# Minibinder variants against a Bacillota PRC-barrel domain-containing protein

Target, a PRC-barrel domain-containing protein from Bacillota: MIRYKQLITLNLIDKETKEAIGKILDVIYSPDIKKIDYIIIKNNNLIKNKAPIPYRHINFLNSNQALYLEDMEVLQEKLDEEIKNKFKIIDKEIRLEDGECVGYVKDIVINKEDGTIGGFIITEGLFEDLMKGRNYIPLLKNTLIKEDGIYMPYIN

Starting binder, 87 residues: SKKKKREKAFEKIKNVLEFFYDEGQQLIVSYLLFLFYQSVKKGVSVEIIAKVFEKAKEEYKKNGPLKDEDAALKLAKKLLKLIKKLQ

Folding the sequences together gives this model.
Amino acid sequence: MIRYKQLITLNLIDKETKEAIGKILDVIYSPDIKKIDYIIIKNNNLIKNKAPIPYRHINFLNSNQALYLEDMEVLQEKLDEEIKNKFKIIDKEIRLEDGECVGYVKDIVINKEDGTIGGFIITEGLFEDLMKGRNYIPLLKNTLIKEDGIYMPYIN
Amino acid sequence: SKKKKREKAFEKIKNVLEFFYDEGQQLIVSYLLFLFYQSVKKGVSVEIIAKVFEKAKEEYKKNGPLKDEDAALKLAKKLLKLIKKLQ
């Protein structure tokens, strides 16, 4: 498992030369927002300074570095239309069905092997007051992730 | 006193949530948290919620860990029915 906030601190390096390719800045989620499809790197040698890397093309080497598994000739420097859908999850409100806020997303827990989202680290609000530092919530089947918040399943 | 009974009930709810969390049952913890908020919003007393949550802990000790999210949701729905019955 890796936290989103740790993921965006990593440097991506070439598997053969070990030279830096770029710094991981952010991610692009799948359309259903259940996994990471791409990481976004920054490199001053790129035309737009940013490039998307398919999540399957990286491997984690250590606490500061990830390894690029493909040849540098495969690296694409632009986002196509299918990759343009960005969705921010950090700092989203955790909401009940009626929109009442019960907490905020502090961080995201990600499966290193396949990029699936395991769940969220929650902060602030009444949720944190009840749990005293036990602040992990798994991504539930009927969770709705919207632009205005993350809506928890309603129990009928 | 009513204040002391309410405080004891709230502590029971916290203890049940912490118990399930420490048992690695974060799926049921999530559903119990949402059931708590839904019930309080509908005016259910904290004492009733505490009683119902204690029954969930008792069932867990008898029946063992919940296998998946569907089992956790089914337990939460069972507890909701019990809350409505006791109200």

The site is largely hydrophobic, running from the target's helical residues L126, F127, L130 and M131 across I137, P138 and L140 to M152, Y154 and I155. Charged target residues, including D98, E100, R134 and K141, border it. Binder helix 2 covers most of this surface, while helix 1 meets the target around L130 and R134, and helix 4 around K141 and I155. All structures and binding outcomes here are computed, and none is measured.

## L33F

In the L33F variant, predicted recognition of the target is about equal to that of the starting design. In helix 2, L33 rests against target F127, L130 and M131. Phenylalanine gives up M131 but reaches V102 and L126, apparently trading one hydrophobic fit for another. L33 stays.

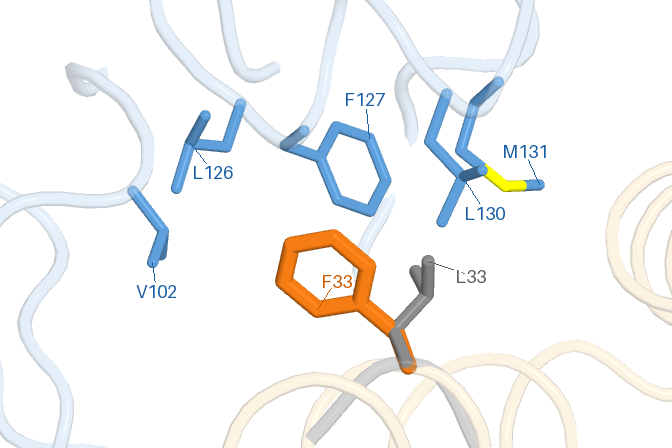
L33F, with the old side chain in gray, the new one in orange, and target V102, L126, F127, L130 and M131 in blue. Throughout, dashed lines are the polar contacts of just the one model drawn; the text follows the consensus of the predictions, so the two can differ.

## D70E

The computed effect of D70E on binding is neutral. D70 in helix 4 forms a salt bridge with target K141, whereas the longer glutamate finds no lasting partner. The bridge therefore seems to contribute little. The mutation is not kept.

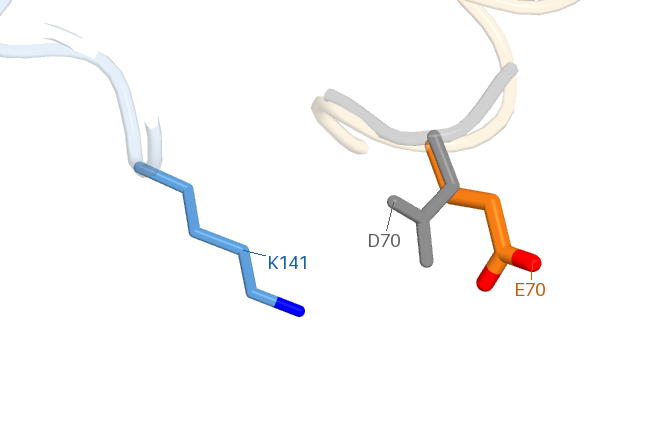
D70E beside target K141.

## K41R

Carrying K41R, the binder is expected to attach about as firmly as before. Either positive side chain at this helix 2 position pairs with target D98 and E100, and only the packing shifts, from D98 to E100. K41 stays.

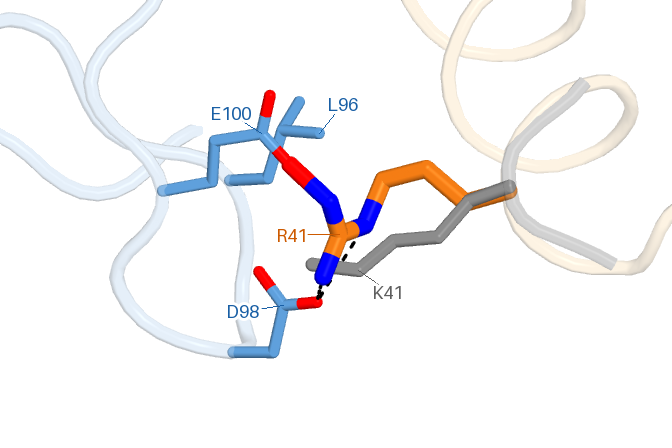
K41R with target L96, D98 and E100.

## E69F/A76L

If E69F/A76L goes ahead, the starting design is predicted to be the better binder by far. In helix 4, E69 lies against target L140 and K141 and hydrogen-bonds to the K141 backbone, while A76 touches target I155. The variant cannot be placed reliably on the target, so its contacts are unknown. The missing hydrogen-bonding group or crowding at position 76 could be responsible. Both mutations are dropped.

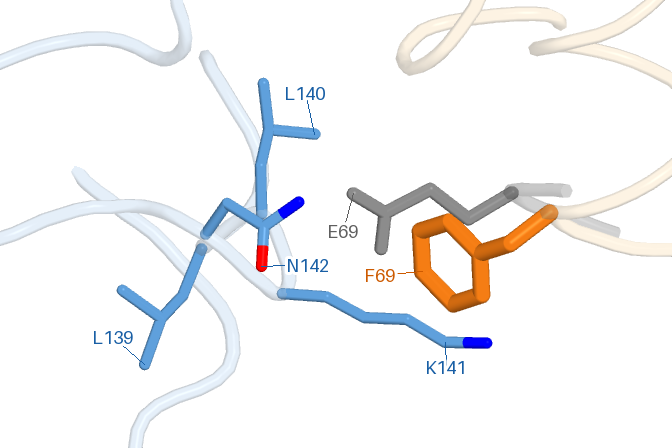
E69F laid onto the earlier design's pose, with target L139, L140, K141 and N142.

## S30A

Bearing S30A, the binder is predicted to bind more strongly. S30 in helix 2 faces target I137 and L140, and alanine keeps both while adding P138. Removing a hydroxyl from these nonpolar surroundings probably lowers the cost of burial. Binder K14 and E18 also pick up target K132, although Y31 and F34 lose target P153. This variant becomes the best design so far.

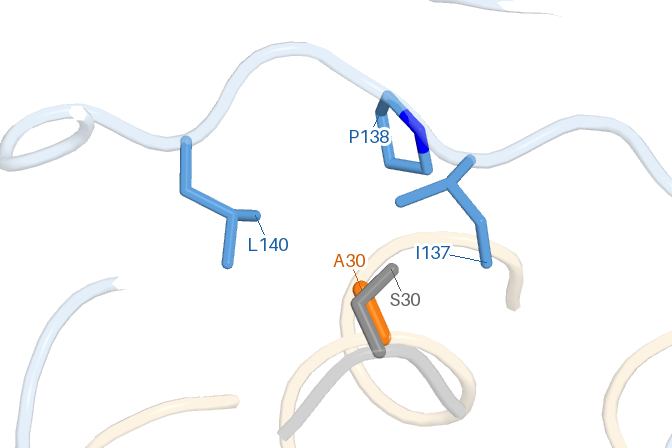
S30A with target I137, P138 and L140.

## E18A/Y21F

E18A/Y21F leaves the modelled complex about as stable as with S30A alone. In helix 1, A18 loses the glutamate's salt bridges to target K132 and R134 but still touches R134. F21 keeps the tyrosine's packing with target R134 and Y136 and lets go of M131. The lost contacts appear dispensable in this combination, which is not carried forward.

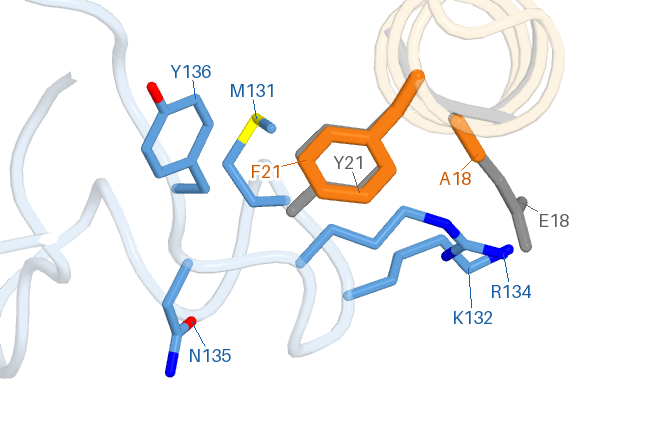
E18A/Y21F with target M131, K132, R134 and Y136.

## E18A/L27Y

In the E18A/L27Y variant, predicted recognition improves over the best design so far. A18 again gives up its salt bridges. In helix 2, Y27 extends the leucine's contact with target P138 to L140, and elsewhere binder K14 gains a salt bridge to target D129. Broader coverage of the nonpolar loop by the ring is a plausible reason, though neither mutation is tested alone. Both are kept alongside S30A.

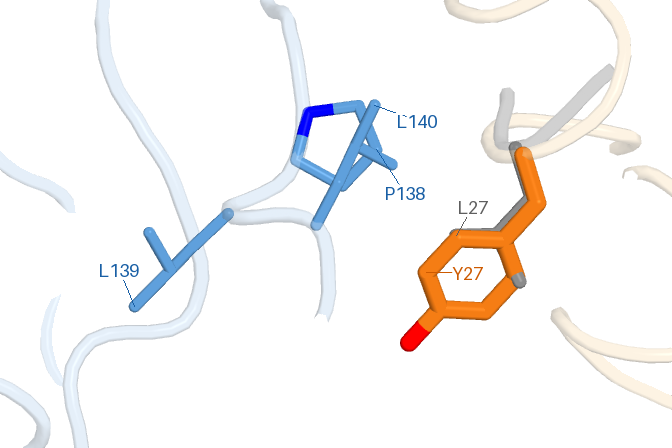
L27Y with target P138, L139 and L140.

## A18I

The predicted effect of A18I on binding is neutral. Alanine touches only target R134, while isoleucine also reaches M131 and K132. Nearby, however, binder K14 loses target D129 and K132, which may offset the added packing. A18 stays.

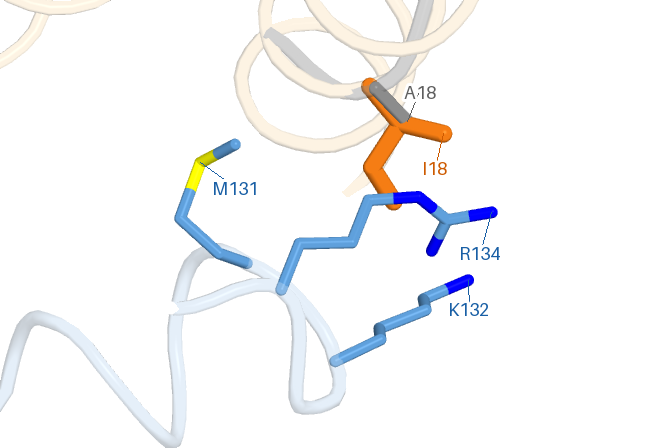
A18I with target M131, K132 and R134.

## K14M

With K14M, the binder is expected to hold the target with much the same firmness. Methionine preserves the lysine's packing from helix 1 onto target L130 and K132 but cannot form its salt bridge to D129, suggesting that the charge is not essential. K14 is retained.

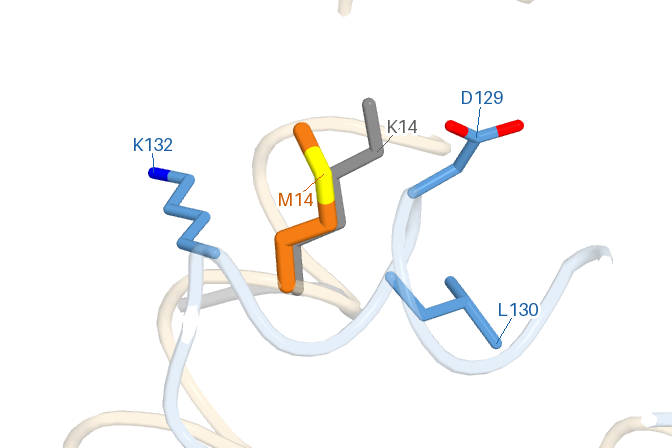
K14M with target D129, L130 and K132.

## Y31F

Y31F is predicted to roughly match the best design so far. Either ring at this helix 2 position lies against target L140 and I155, so the hydroxyl seems to add little to a hydrophobic contact. Y31 stays.

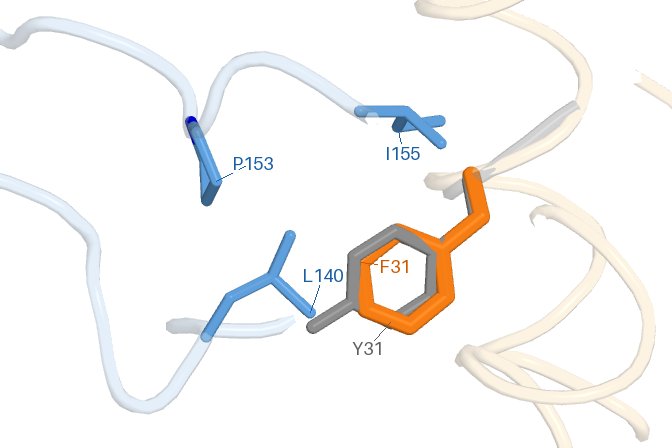
Y31F with target L140, P153 and I155.

## F34I

Bearing F34I, the binder has stronger predicted binding. F34, in the middle of helix 2, contacts target L140 and M152. Isoleucine keeps M152 and exchanges L140 for Y154 and I155, while binder Y37 gains contact with target D98 and E100, including a hydrogen bond to D98. The smaller, branched side chain may fit better against the target's C-terminal segment. F34I joins E18A/L27Y/S30A in the best design so far.

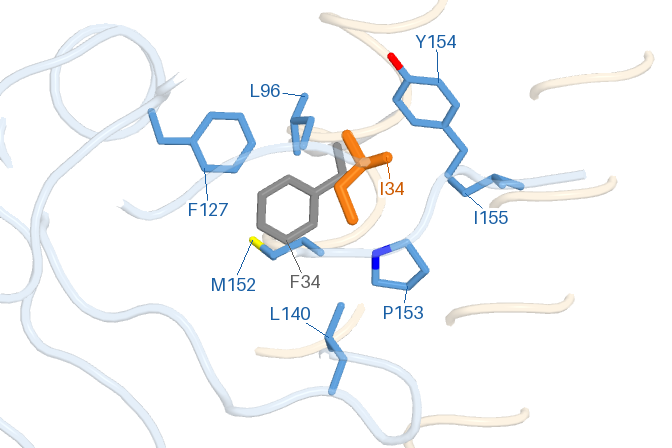
F34I with target residues including L140, M152, Y154 and I155.

## Y37I

Y37I leaves the computed stability of the complex essentially unchanged. From helix 2, Y37 touches target L96, D98, E100 and Y154 and hydrogen-bonds to D98. Isoleucine keeps L96 and turns to L126 and F127, while binder K41 gains a salt bridge to target E100. These gains may balance the lost hydrogen bond. Y37 stays.

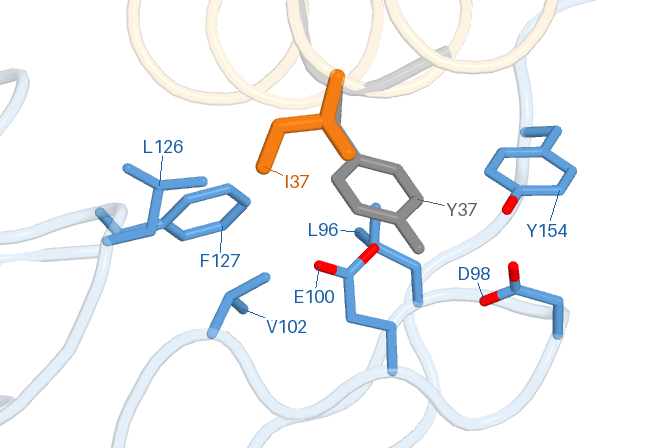
Y37I with target L96, D98, E100, L126, F127 and Y154.

## L33D

In the L33D variant, predicted recognition is poorer than in the best design so far. Aspartate forms a salt bridge with target R134 but abandons the leucine's contacts with F127, L130 and M131. Binder Y21 also loses target M131 and Y136. Since phenylalanine is tolerated at position 33, the likely problem is a short, charged side chain where the target offers a hydrophobic patch. The mutation is rejected.

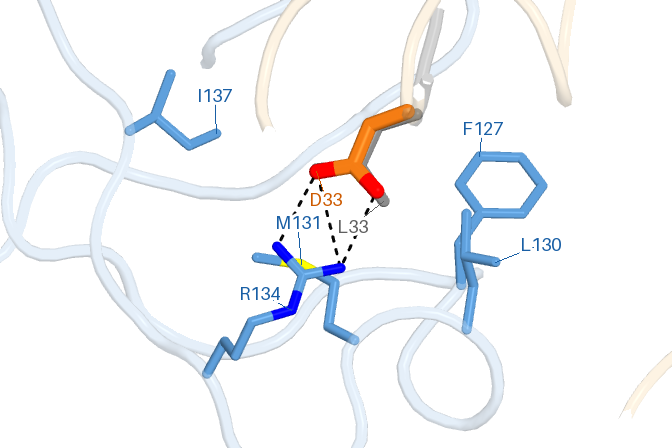
L33D with target F127, L130, M131 and R134.

## Y21I

The modelled effect of Y21I on binding is neutral. Isoleucine still meets target M131 and R134 but loses the tyrosine's packing and backbone hydrogen bond with Y136. Together with the earlier variant containing Y21F, this suggests that nonpolar bulk is enough here. Y21 is retained.

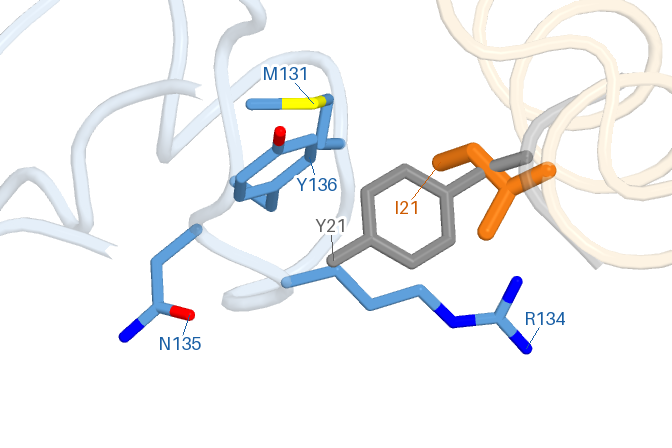
Y21I with target M131, R134, N135 and Y136.

## I34V/F36Y

Carrying I34V/F36Y, the binder is expected to attach with about equal firmness. Both helix 2 positions make less contact: V34 keeps target M152 and Y154 without I155, and Y36 keeps L130 without L126. Binder Y37 shifts from target D98 and E100 to L126 and F127, which may compensate. Valine also preserves the compact, branched shape at position 34. Neither mutation is kept.

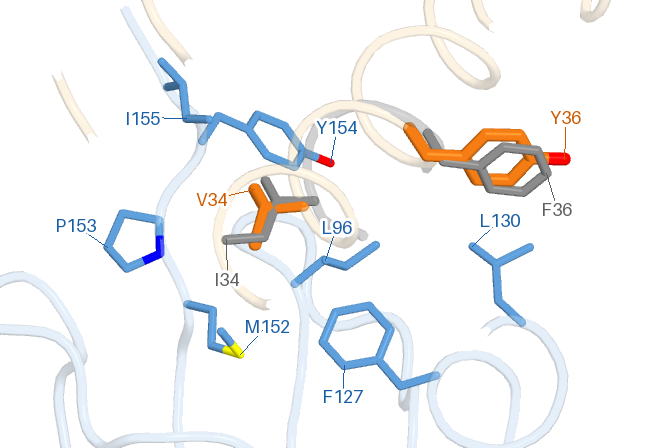
I34V/F36Y with target residues including L130, M152, Y154 and I155.

## Q38L

Q38L is predicted to bind about as well as the best design so far. Q38 in helix 2 lies against target Y154 and I155 and hydrogen-bonds to the I155 backbone. Leucine retains only Y154, and the contacts do not explain why this costs so little. Q38 stays.

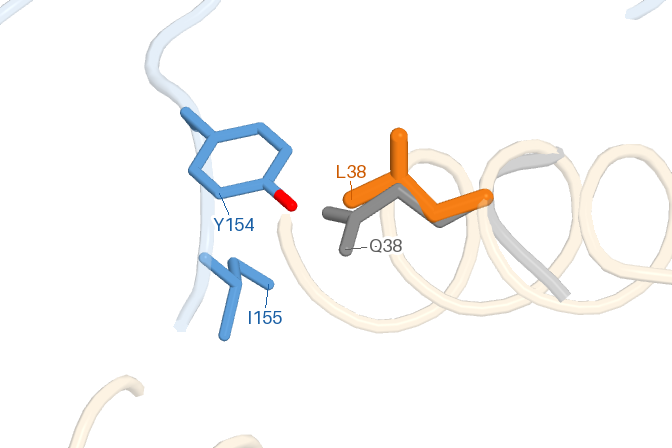
Q38L with target Y154 and I155.

## Y37N/K77R

With Y37N/K77R, predicted binding strength is about the same. Asparagine keeps target L96, loses the ring's other packing and hydrogen-bonds to E100 in place of D98. In helix 4, K77 only grazes target I155 and N156, whereas arginine hydrogen-bonds to the N156 backbone. New polar contacts may make up for the lost packing. The pair is not carried forward.

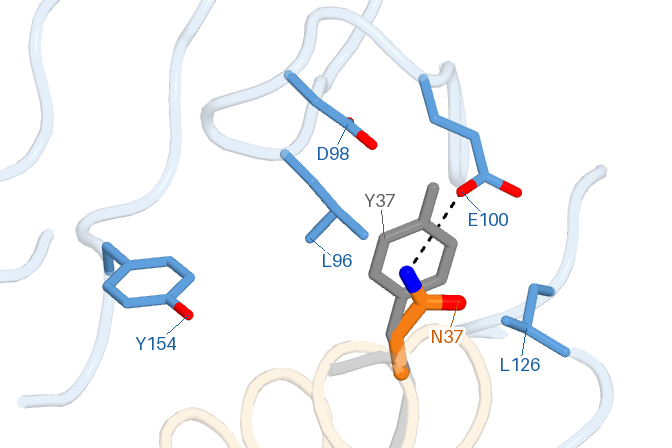
Y37N with target L96, D98, E100 and Y154.

## Y37L

Y37L makes little difference to the predicted stability of the complex. Leucine keeps target L96 and trades D98, E100 and Y154 for V102, L126 and F127, while binder K41 again pairs with target E100. Position 37 appears to sit between acidic and hydrophobic patches and to be able to use either. Y37 stays.

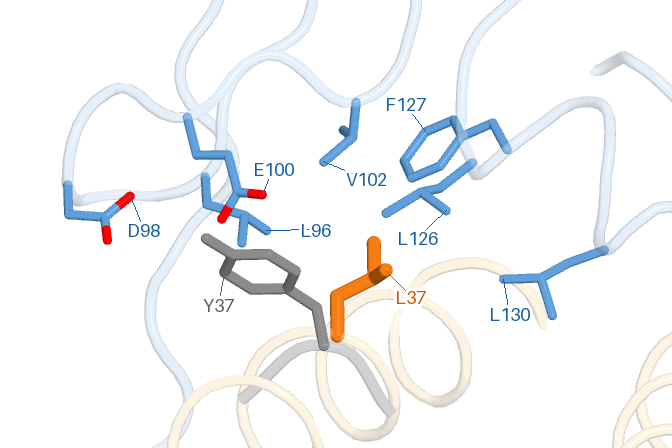
Y37L with target L96, D98, E100, V102, L126 and F127.

## Final design: E18A/L27Y/S30A/F34I

The best design overall carries E18A/L27Y/S30A/F34I and is predicted, with a confidently modelled interface, to bind far better than the starting design.

Final sequence: SKKKKREKAFEKIKNVLAFFYDEGQQYIVAYLLILFYQSVKKGVSVEIIAKVFEKAKEEYKKNGPLKDEDAALKLAKKLLKLIKKLQ

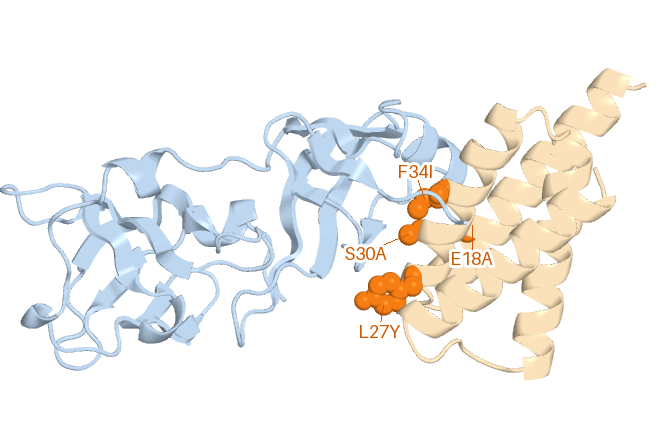
The whole final complex, with the target in pale blue, the binder in pale orange and the side chains that differ from the start as orange spheres.

## What the target wants from a binder

The predictions favor a closely fitted hydrophobic face on binder helix 2. That means alanine over serine at position 30, facing target P138 and L140; leucine or phenylalanine at 33, against target F127 and L130; and a compact, branched side chain at 34, beside target M152 and Y154. Tyrosine at 27 is favored in combination with alanine at 18, and either tyrosine or phenylalanine serves at 31.

Around this core, the predictions allow more variety. Binder position 21 accepts aromatic or branched nonpolar side chains, and 37 can use polar or hydrophobic partners. The salt bridges from binder positions 14, 18 and 70, and the hydrogen bond from 38, can each be lost with little computed cost.

The changes to avoid are aspartate at 33 and, above all, the bulky E69F/A76L pair in helix 4, where the predictions favor keeping glutamate and alanine.